A histidine on a strand of 7,8-dihydroneopterin aldolase marked the site examined here. Near it lay a short helix, bearing a leucine among charged side chains, and a loop with two consecutive prolines. A 66-residue minibinder was varied against this surface. All structures and binding outcomes described here came from computation, and none was measured.

Target sequence: MTDRLRLMNLVFHAYHGLLPEEERLGQRFEVDVELLLDLAAAGRADEPQLTVDYTDALALVEQIVTQRRFGLVEALAEALAEGIRQRFSTLEGVIIRVRKPNPPVATTFDGLEVEIERRWAPS

Starting binder: GELKAEDVEIRAIDKNGNELDVDVSELLEDAASLLSKTGLESYNLDPPPSYRKKGVVRFEVTVKRR

Co-folded model of the target and the binder:
């Protein structure tokens, strides 16, 4: 079992979606990020260099969600995973969840969620 | 048929469930187009940040009775 640092339920108003009206009106998006890494060394030594700076991760997620636009939530999730991989080379992987809680459909439900997991060979 | 801006109503709702008097005219055309394309008679539109600053937490978009 790999240790995790979780960023839970980041909330954005963003313009992703296939419908032009989604691109113009926007909607709420919710994002979870789980950074997969060994936290033991940082925790034992109390040294910030031995973990990831989660404020950098928060800023990166906001940048991708708010400054780029995708038709598919799957594409947004993939872009988030790739951005995190490039920024934090020491991670063993990442789990991304992207939610549209209020999609423009007739069904009454809590919305949709895509979850992806990407794991990497150590560099 | 296709819905126009005049065929839809948007109610701005605050955190207490009360209706706010907010200018929604810029949203009407896209809201009508969305209802037309989806076949929905109503839906909840998430407010952009400028409306959230005015206290809006939810827009109720509905097709007007004729």
């Amino acid at each position: 079992m790999t240790d995790r640092l979780r960023l839970m339920n980041l909330v954005f108003h963003a313009y992703h979606g296939l419908l032009p009206e989604e691109e113009r009106l926007g909607q709420r998006f919710e994002v979870d990020v789980e950074l997969l890494l060994d936290l033991a060394a940082a925790g034992r030594a109390d040294e910030p260099q031995l973990t990831v700076d989660y404020t950098d991760a928060l800023a990166l997620v906001e940048q991708i969600v708010t400054q780029r636009r995708f038709g598919l939530v799957e594409a947004l999730a993939e872009a988030l995973a790739e951005g995190i991989r490039q920024r934090f080379s020491t991670l063993e992987g990442v789990i991304i969840r992207v939610r549209k809680p209020n999609p423009p459909v007739a069904t009454t439900f809590d919305g949709l969620e895509v979850e992806i997991e990407r794991r990497w060979a150590p560099s | 048929g296709e819905l126009k801006a005049e065929d839809v109503e948007i109610r701005a709702i605050d955190k207490n469930g009360n209706e706010l008097d907010v200018d929604v005219s810029e949203l009407l055309e896209d809201a009508a187009s969305l209802l037309s394309k989806t076949g929905l008679e109503s839906y909840n539109l998430d407010p952009p940040p400028s409306y959230r600053k005015k206290g809006v937490v939810r827009f109720e978009v509905t097709v007007k009775r004729r």

Initially, D30, S33, L34 and K37 of the binder's first helix faced target E21, R24 and L25. Binder L34, L40 and Y43 gathered around target P104, while residues 45 to 49 ran past target L25, R28 and H13. Each step was made from, and compared with, the best design so far, termed the reference.

The first change, L45H in the binder's second strand, was expected to help. Histidine lay against target L25 as leucine had, so any benefit probably arose nearby: binder Y43 and N44 gained hydrogen bonds to target N102 and binder T38 reached P104, although D46 lost its bonds to target R28 and N102. The change was kept.

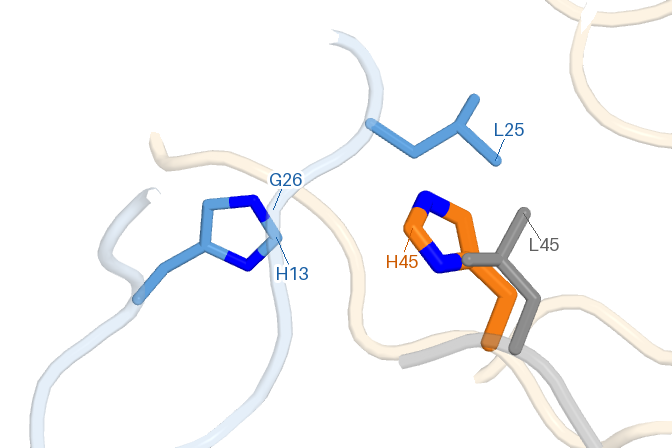
L45H near target H13, L25 and G26, with the old side chain gray, the new one orange and target residues blue. In every panel, a dashed line is a polar contact in that particular model; the text goes by what most predictions agree on, which may be fewer bonds.

A31L, in the first helix, was also expected to help. Alanine had scarcely reached target L25, whereas leucine rested against it, plausibly burying more nonpolar surface. Binder D46 meanwhile exchanged a hydrogen bond to target H13 for one to the R28 backbone. This design became the reference.

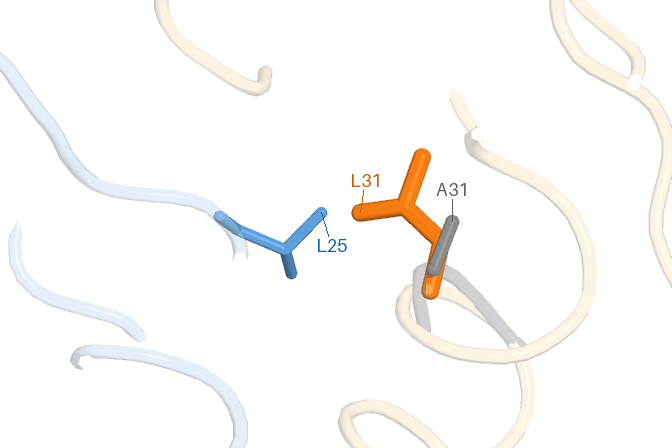
A31L beside target L25.

The helix changes K37Q+T38V were expected to make little difference and were not kept. Glutamine gave up lysine's salt bridge to target E21, and valine, like threonine, only grazed target L19 and P104. The salt bridge therefore appeared dispensable, at least in this pairing.

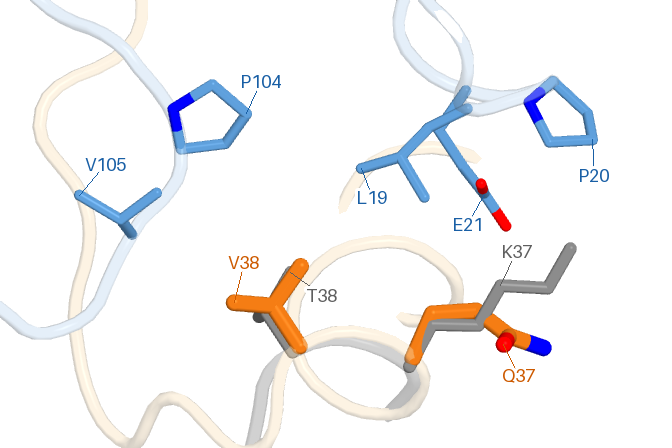
K37Q+T38V with target L19, E21, P104 and V105.

D30V+L34I, on the same helix, was expected to hurt badly. Valine stayed against target R24 and L25 but could not replace aspartate's salt bridge to R24. Isoleucine kept leucine's partners, yet binder L40 withdrew from target P104 and V105. Either the lost charge or two β-branched residues in a helix could have been responsible.

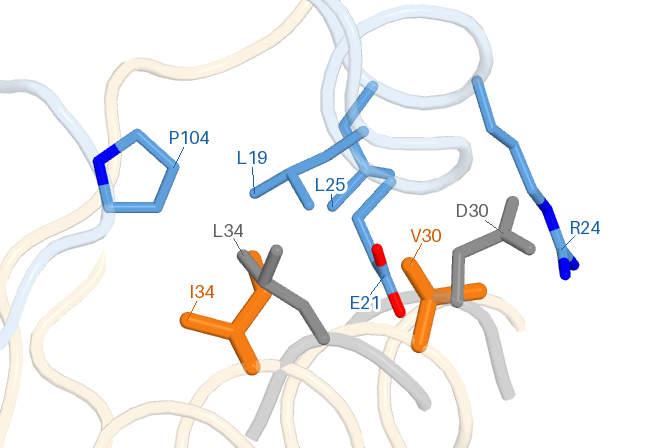
D30V+L34I with target E21, R24, L25 and P104.

The next step, H45L+P48Q, was expected to help. The restored leucine still lay against target L25. In the following loop, glutamine retained proline's contact with target H13 and added a hydrogen bond to the L25 backbone, which proline's side chain cannot form. That bond offered a plausible explanation, although neither change was tested alone. Both entered the reference.

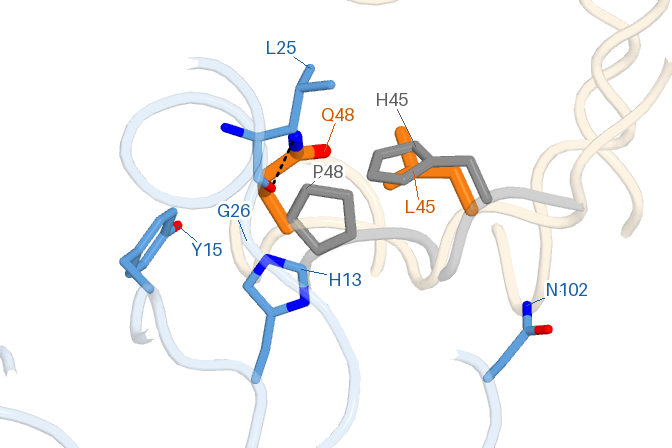
H45L+P48Q with target H13, L25, G26 and N102.

Neither gain nor loss was expected from L40Q+Q48P, and the reference stood. Loop residue Q40 kept leucine's contacts with target P104, V105 and A106 and added a hydrogen bond to the V105 backbone. This may have offset the loss of the bonds from binder Q48 to target L25 and from P47 to H13.

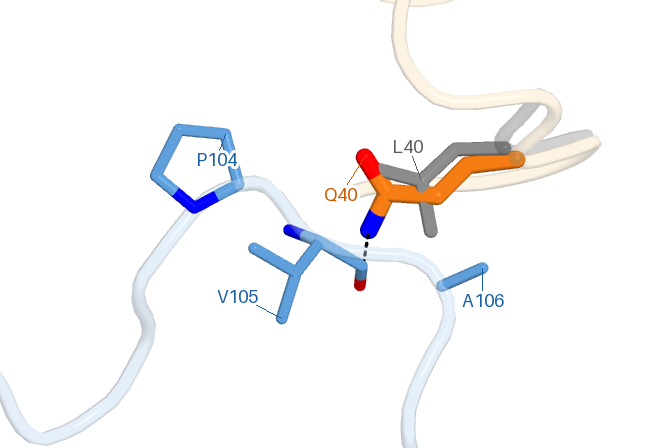
L40Q against target P104, V105 and A106.

D46Y, in the loop after the second strand, was expected to hurt. Aspartate had hydrogen-bonded to target H13 while lying against Q27 and R28. Tyrosine reached target V11 but lost that bond, and binder P47 and Q48 lost theirs too, suggesting that the bulky ring displaced the loop.

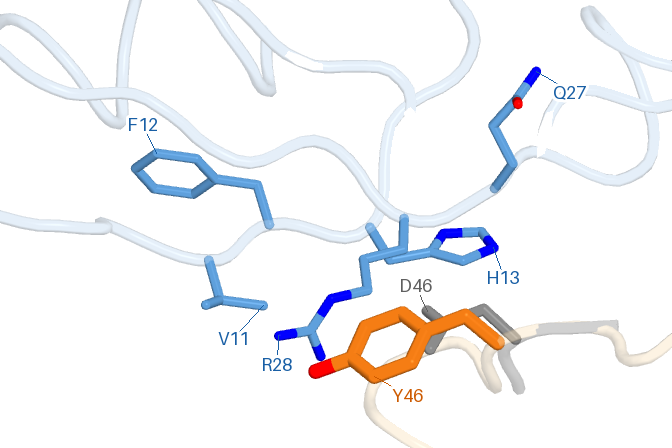
D46Y with target V11, H13, Q27 and R28.

In the same loop, D46G+Q48M was expected to hurt severely. Glycine held target H13 only through its backbone, and methionine touched H13 without glutamine's bond to the L25 backbone. Binder P47 and P49 also lost interactions with H13. Greater flexibility and the missing polar groups may both have contributed.

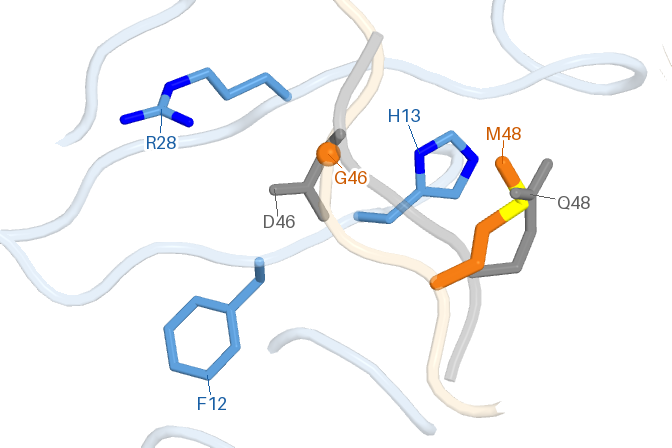
D46G+Q48M near target F12, H13 and R28, with the old binder laid onto the new pose.

The helix change L31N was expected to hurt greatly. The polar asparagine hardly met target L25, which leucine had covered, and binder Y43 and N44 lost their hydrogen bonds to target N102. Together with A31L, this suggested that position 31 needed both reach and nonpolar character.

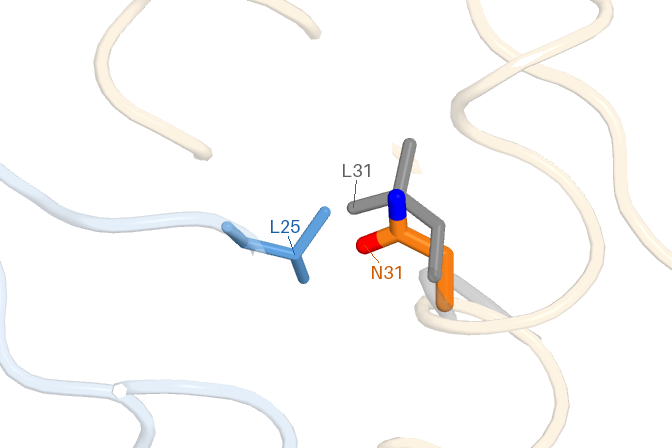
L31N next to target L25.

D46R was likewise expected to hurt badly. Arginine preserved a hydrogen bond to target H13, but placed a positive charge beside target R28, where aspartate had offered a negative one. Repulsion probably compounded a poor fit, as binder L45 left target L25 and P47 lost its bond to H13.

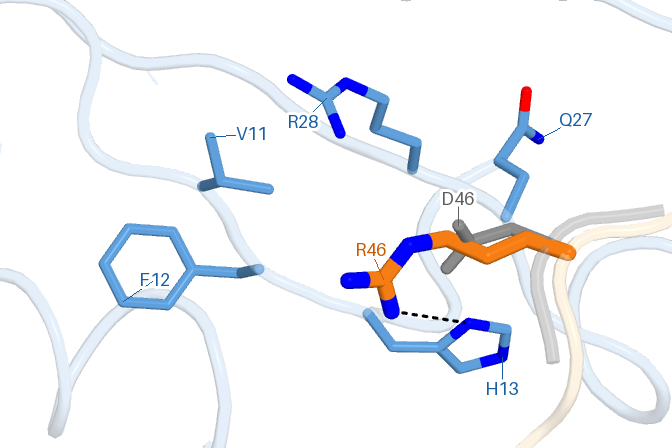
D46R with target H13, Q27 and R28.

The strand and loop changes Y43R+Q48P were expected to hurt considerably. Arginine reproduced tyrosine's contacts with target N102 and P104 and added a bond to the P103 backbone, while proline gave up the bond to L25. Because Q48P had been tolerated alongside L40Q, suspicion fell on the lost aromatic ring, though the pairing could not establish this.

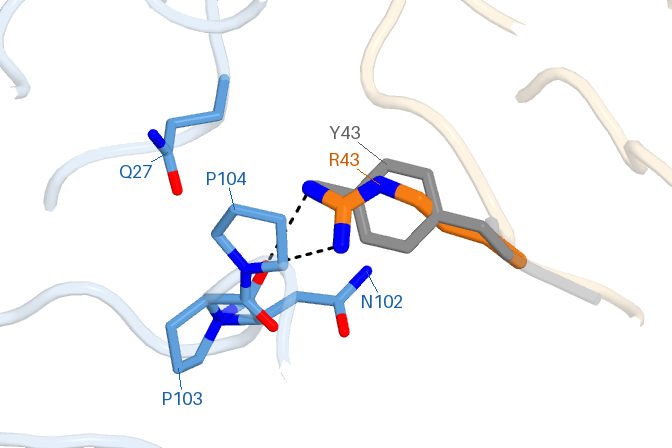
Y43R with target N102, P103 and P104.

S33R, in the first helix, was expected to leave binding about the same. Serine's hydrogen bond to target E21 became a salt bridge, but the arginine also approached target R24, so attraction and repulsion may have cancelled. Serine was retained.

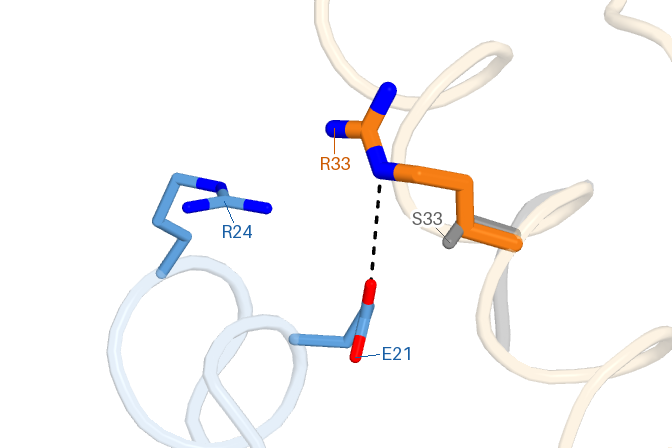
S33R with target E21 and R24.

Made together, Y43V+Q48S were expected to hurt severely. Valine only brushed target P104 and lacked tyrosine's bond to the N102 backbone, while serine stayed against H13 without reaching the L25 backbone. Shorter side chains had thus thinned two parts of the interface, and their shares in the outcome could not be separated.

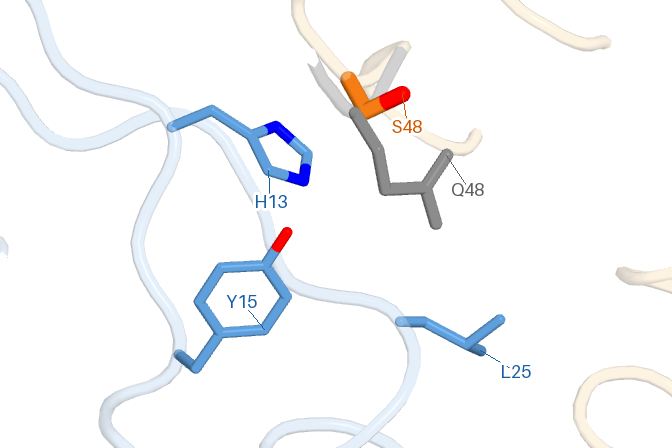
Q48S near target H13, Y15 and L25.

No appreciable effect was expected from S33K, which was not kept. Lysine lay against target E21 with neither serine's hydrogen bond nor a salt bridge, and its charge came close to R24. Position 33 thus seemed to depend little on any particular polar contact.

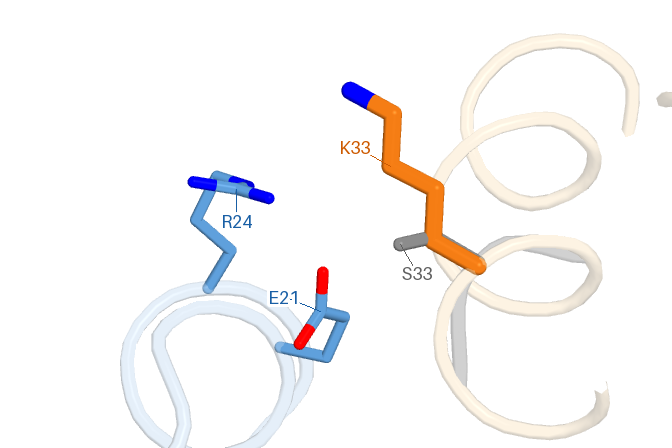
S33K with target E21 and R24.

Earlier in that helix, L27W was expected to hurt. Tryptophan made fuller contact with target L25 than leucine had, but binder L45 lost its own contact there, and P47 and P49 lost interactions with target H13. The large ring may have crowded a surface that was already occupied.

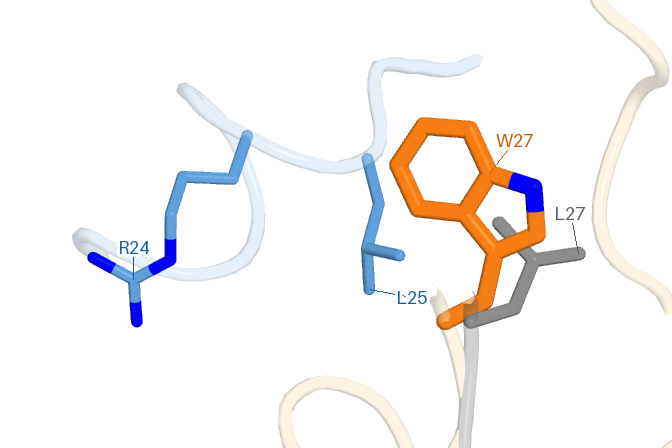
L27W beside target R24 and L25.

The loop change D46M was expected to hurt greatly. Methionine lay against target F12, H13 and R28, bonding to H13 through its backbone, while binder L45 and P49 parted from L25 and H13, respectively. As with tyrosine, added nonpolar contact seemed a poor substitute for a short acidic side chain.

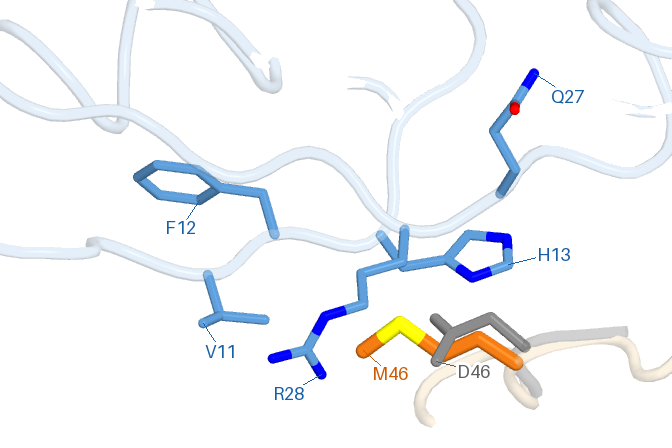
D46M with target F12, H13 and R28.

L40Y, in the loop after the first helix, was expected to hurt badly. Tyrosine kept target A106 and bonded to the T107 backbone, but abandoned P104 and V105, which both leucine and glutamine had covered. Binder N44, L45 and P47 also lost contacts, suggesting that accommodating the ring disturbed the wider interface.

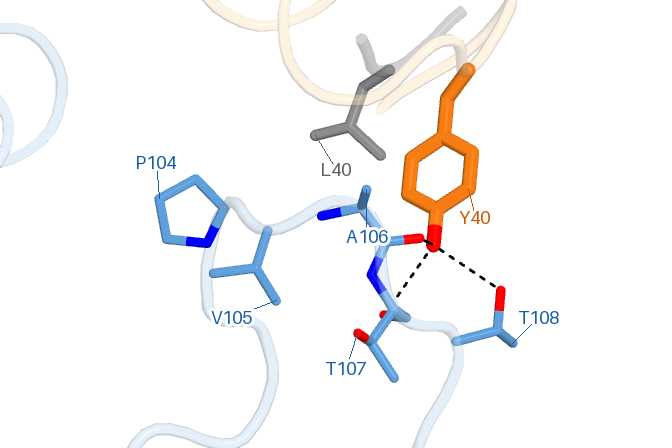
L40Y with target P104, V105, A106 and T107.

The best design overall was the reference established by H45L+P48Q. With position 45 back to leucine, it differed from the start only by A31L+P48Q, yet it was predicted to be far better, and its interface was modelled with confidence.

Final binder: GELKAEDVEIRAIDKNGNELDVDVSELLEDLASLLSKTGLESYNLDPQPSYRKKGVVRFEVTVKRR

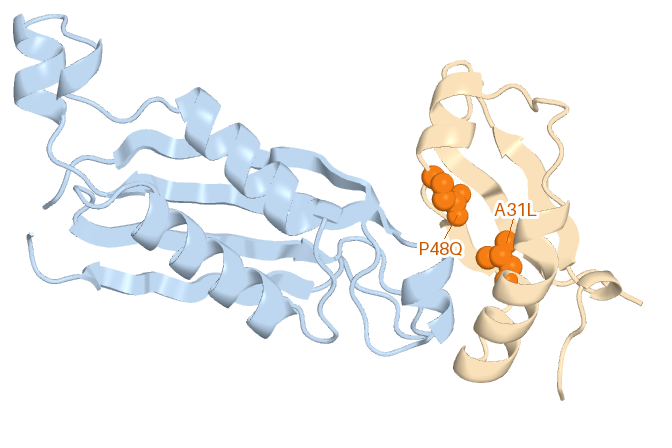
The final complex, with the target pale blue, the binder pale orange and the side chains changed by A31L+P48Q as orange spheres.

Taken together, the predictions favored a binder that engaged three neighboring patches. At the target helix, they favored leucine at binder position 31, covering L25 alongside position 45, where both leucine and histidine served. Binder D30, paired with target R24, and L34 appeared worth preserving, although they were only changed together. The polar contacts of positions 33 and 37 with target E21 seemed more forgiving.

At target H13 and R28, the predictions favored aspartate at binder position 46 over every replacement tried, and the best design carried glutamine at 48, long and polar enough to bond to the L25 backbone. Around target P104, they favored tyrosine at 43, on the evidence of paired changes, and a medium-sized side chain such as leucine or glutamine at 40. They disfavored a small or polar residue at 31, a positive charge beside target R28, and bulky aromatic rings at 27, 40 or 46, whose new contacts came at the expense of existing ones.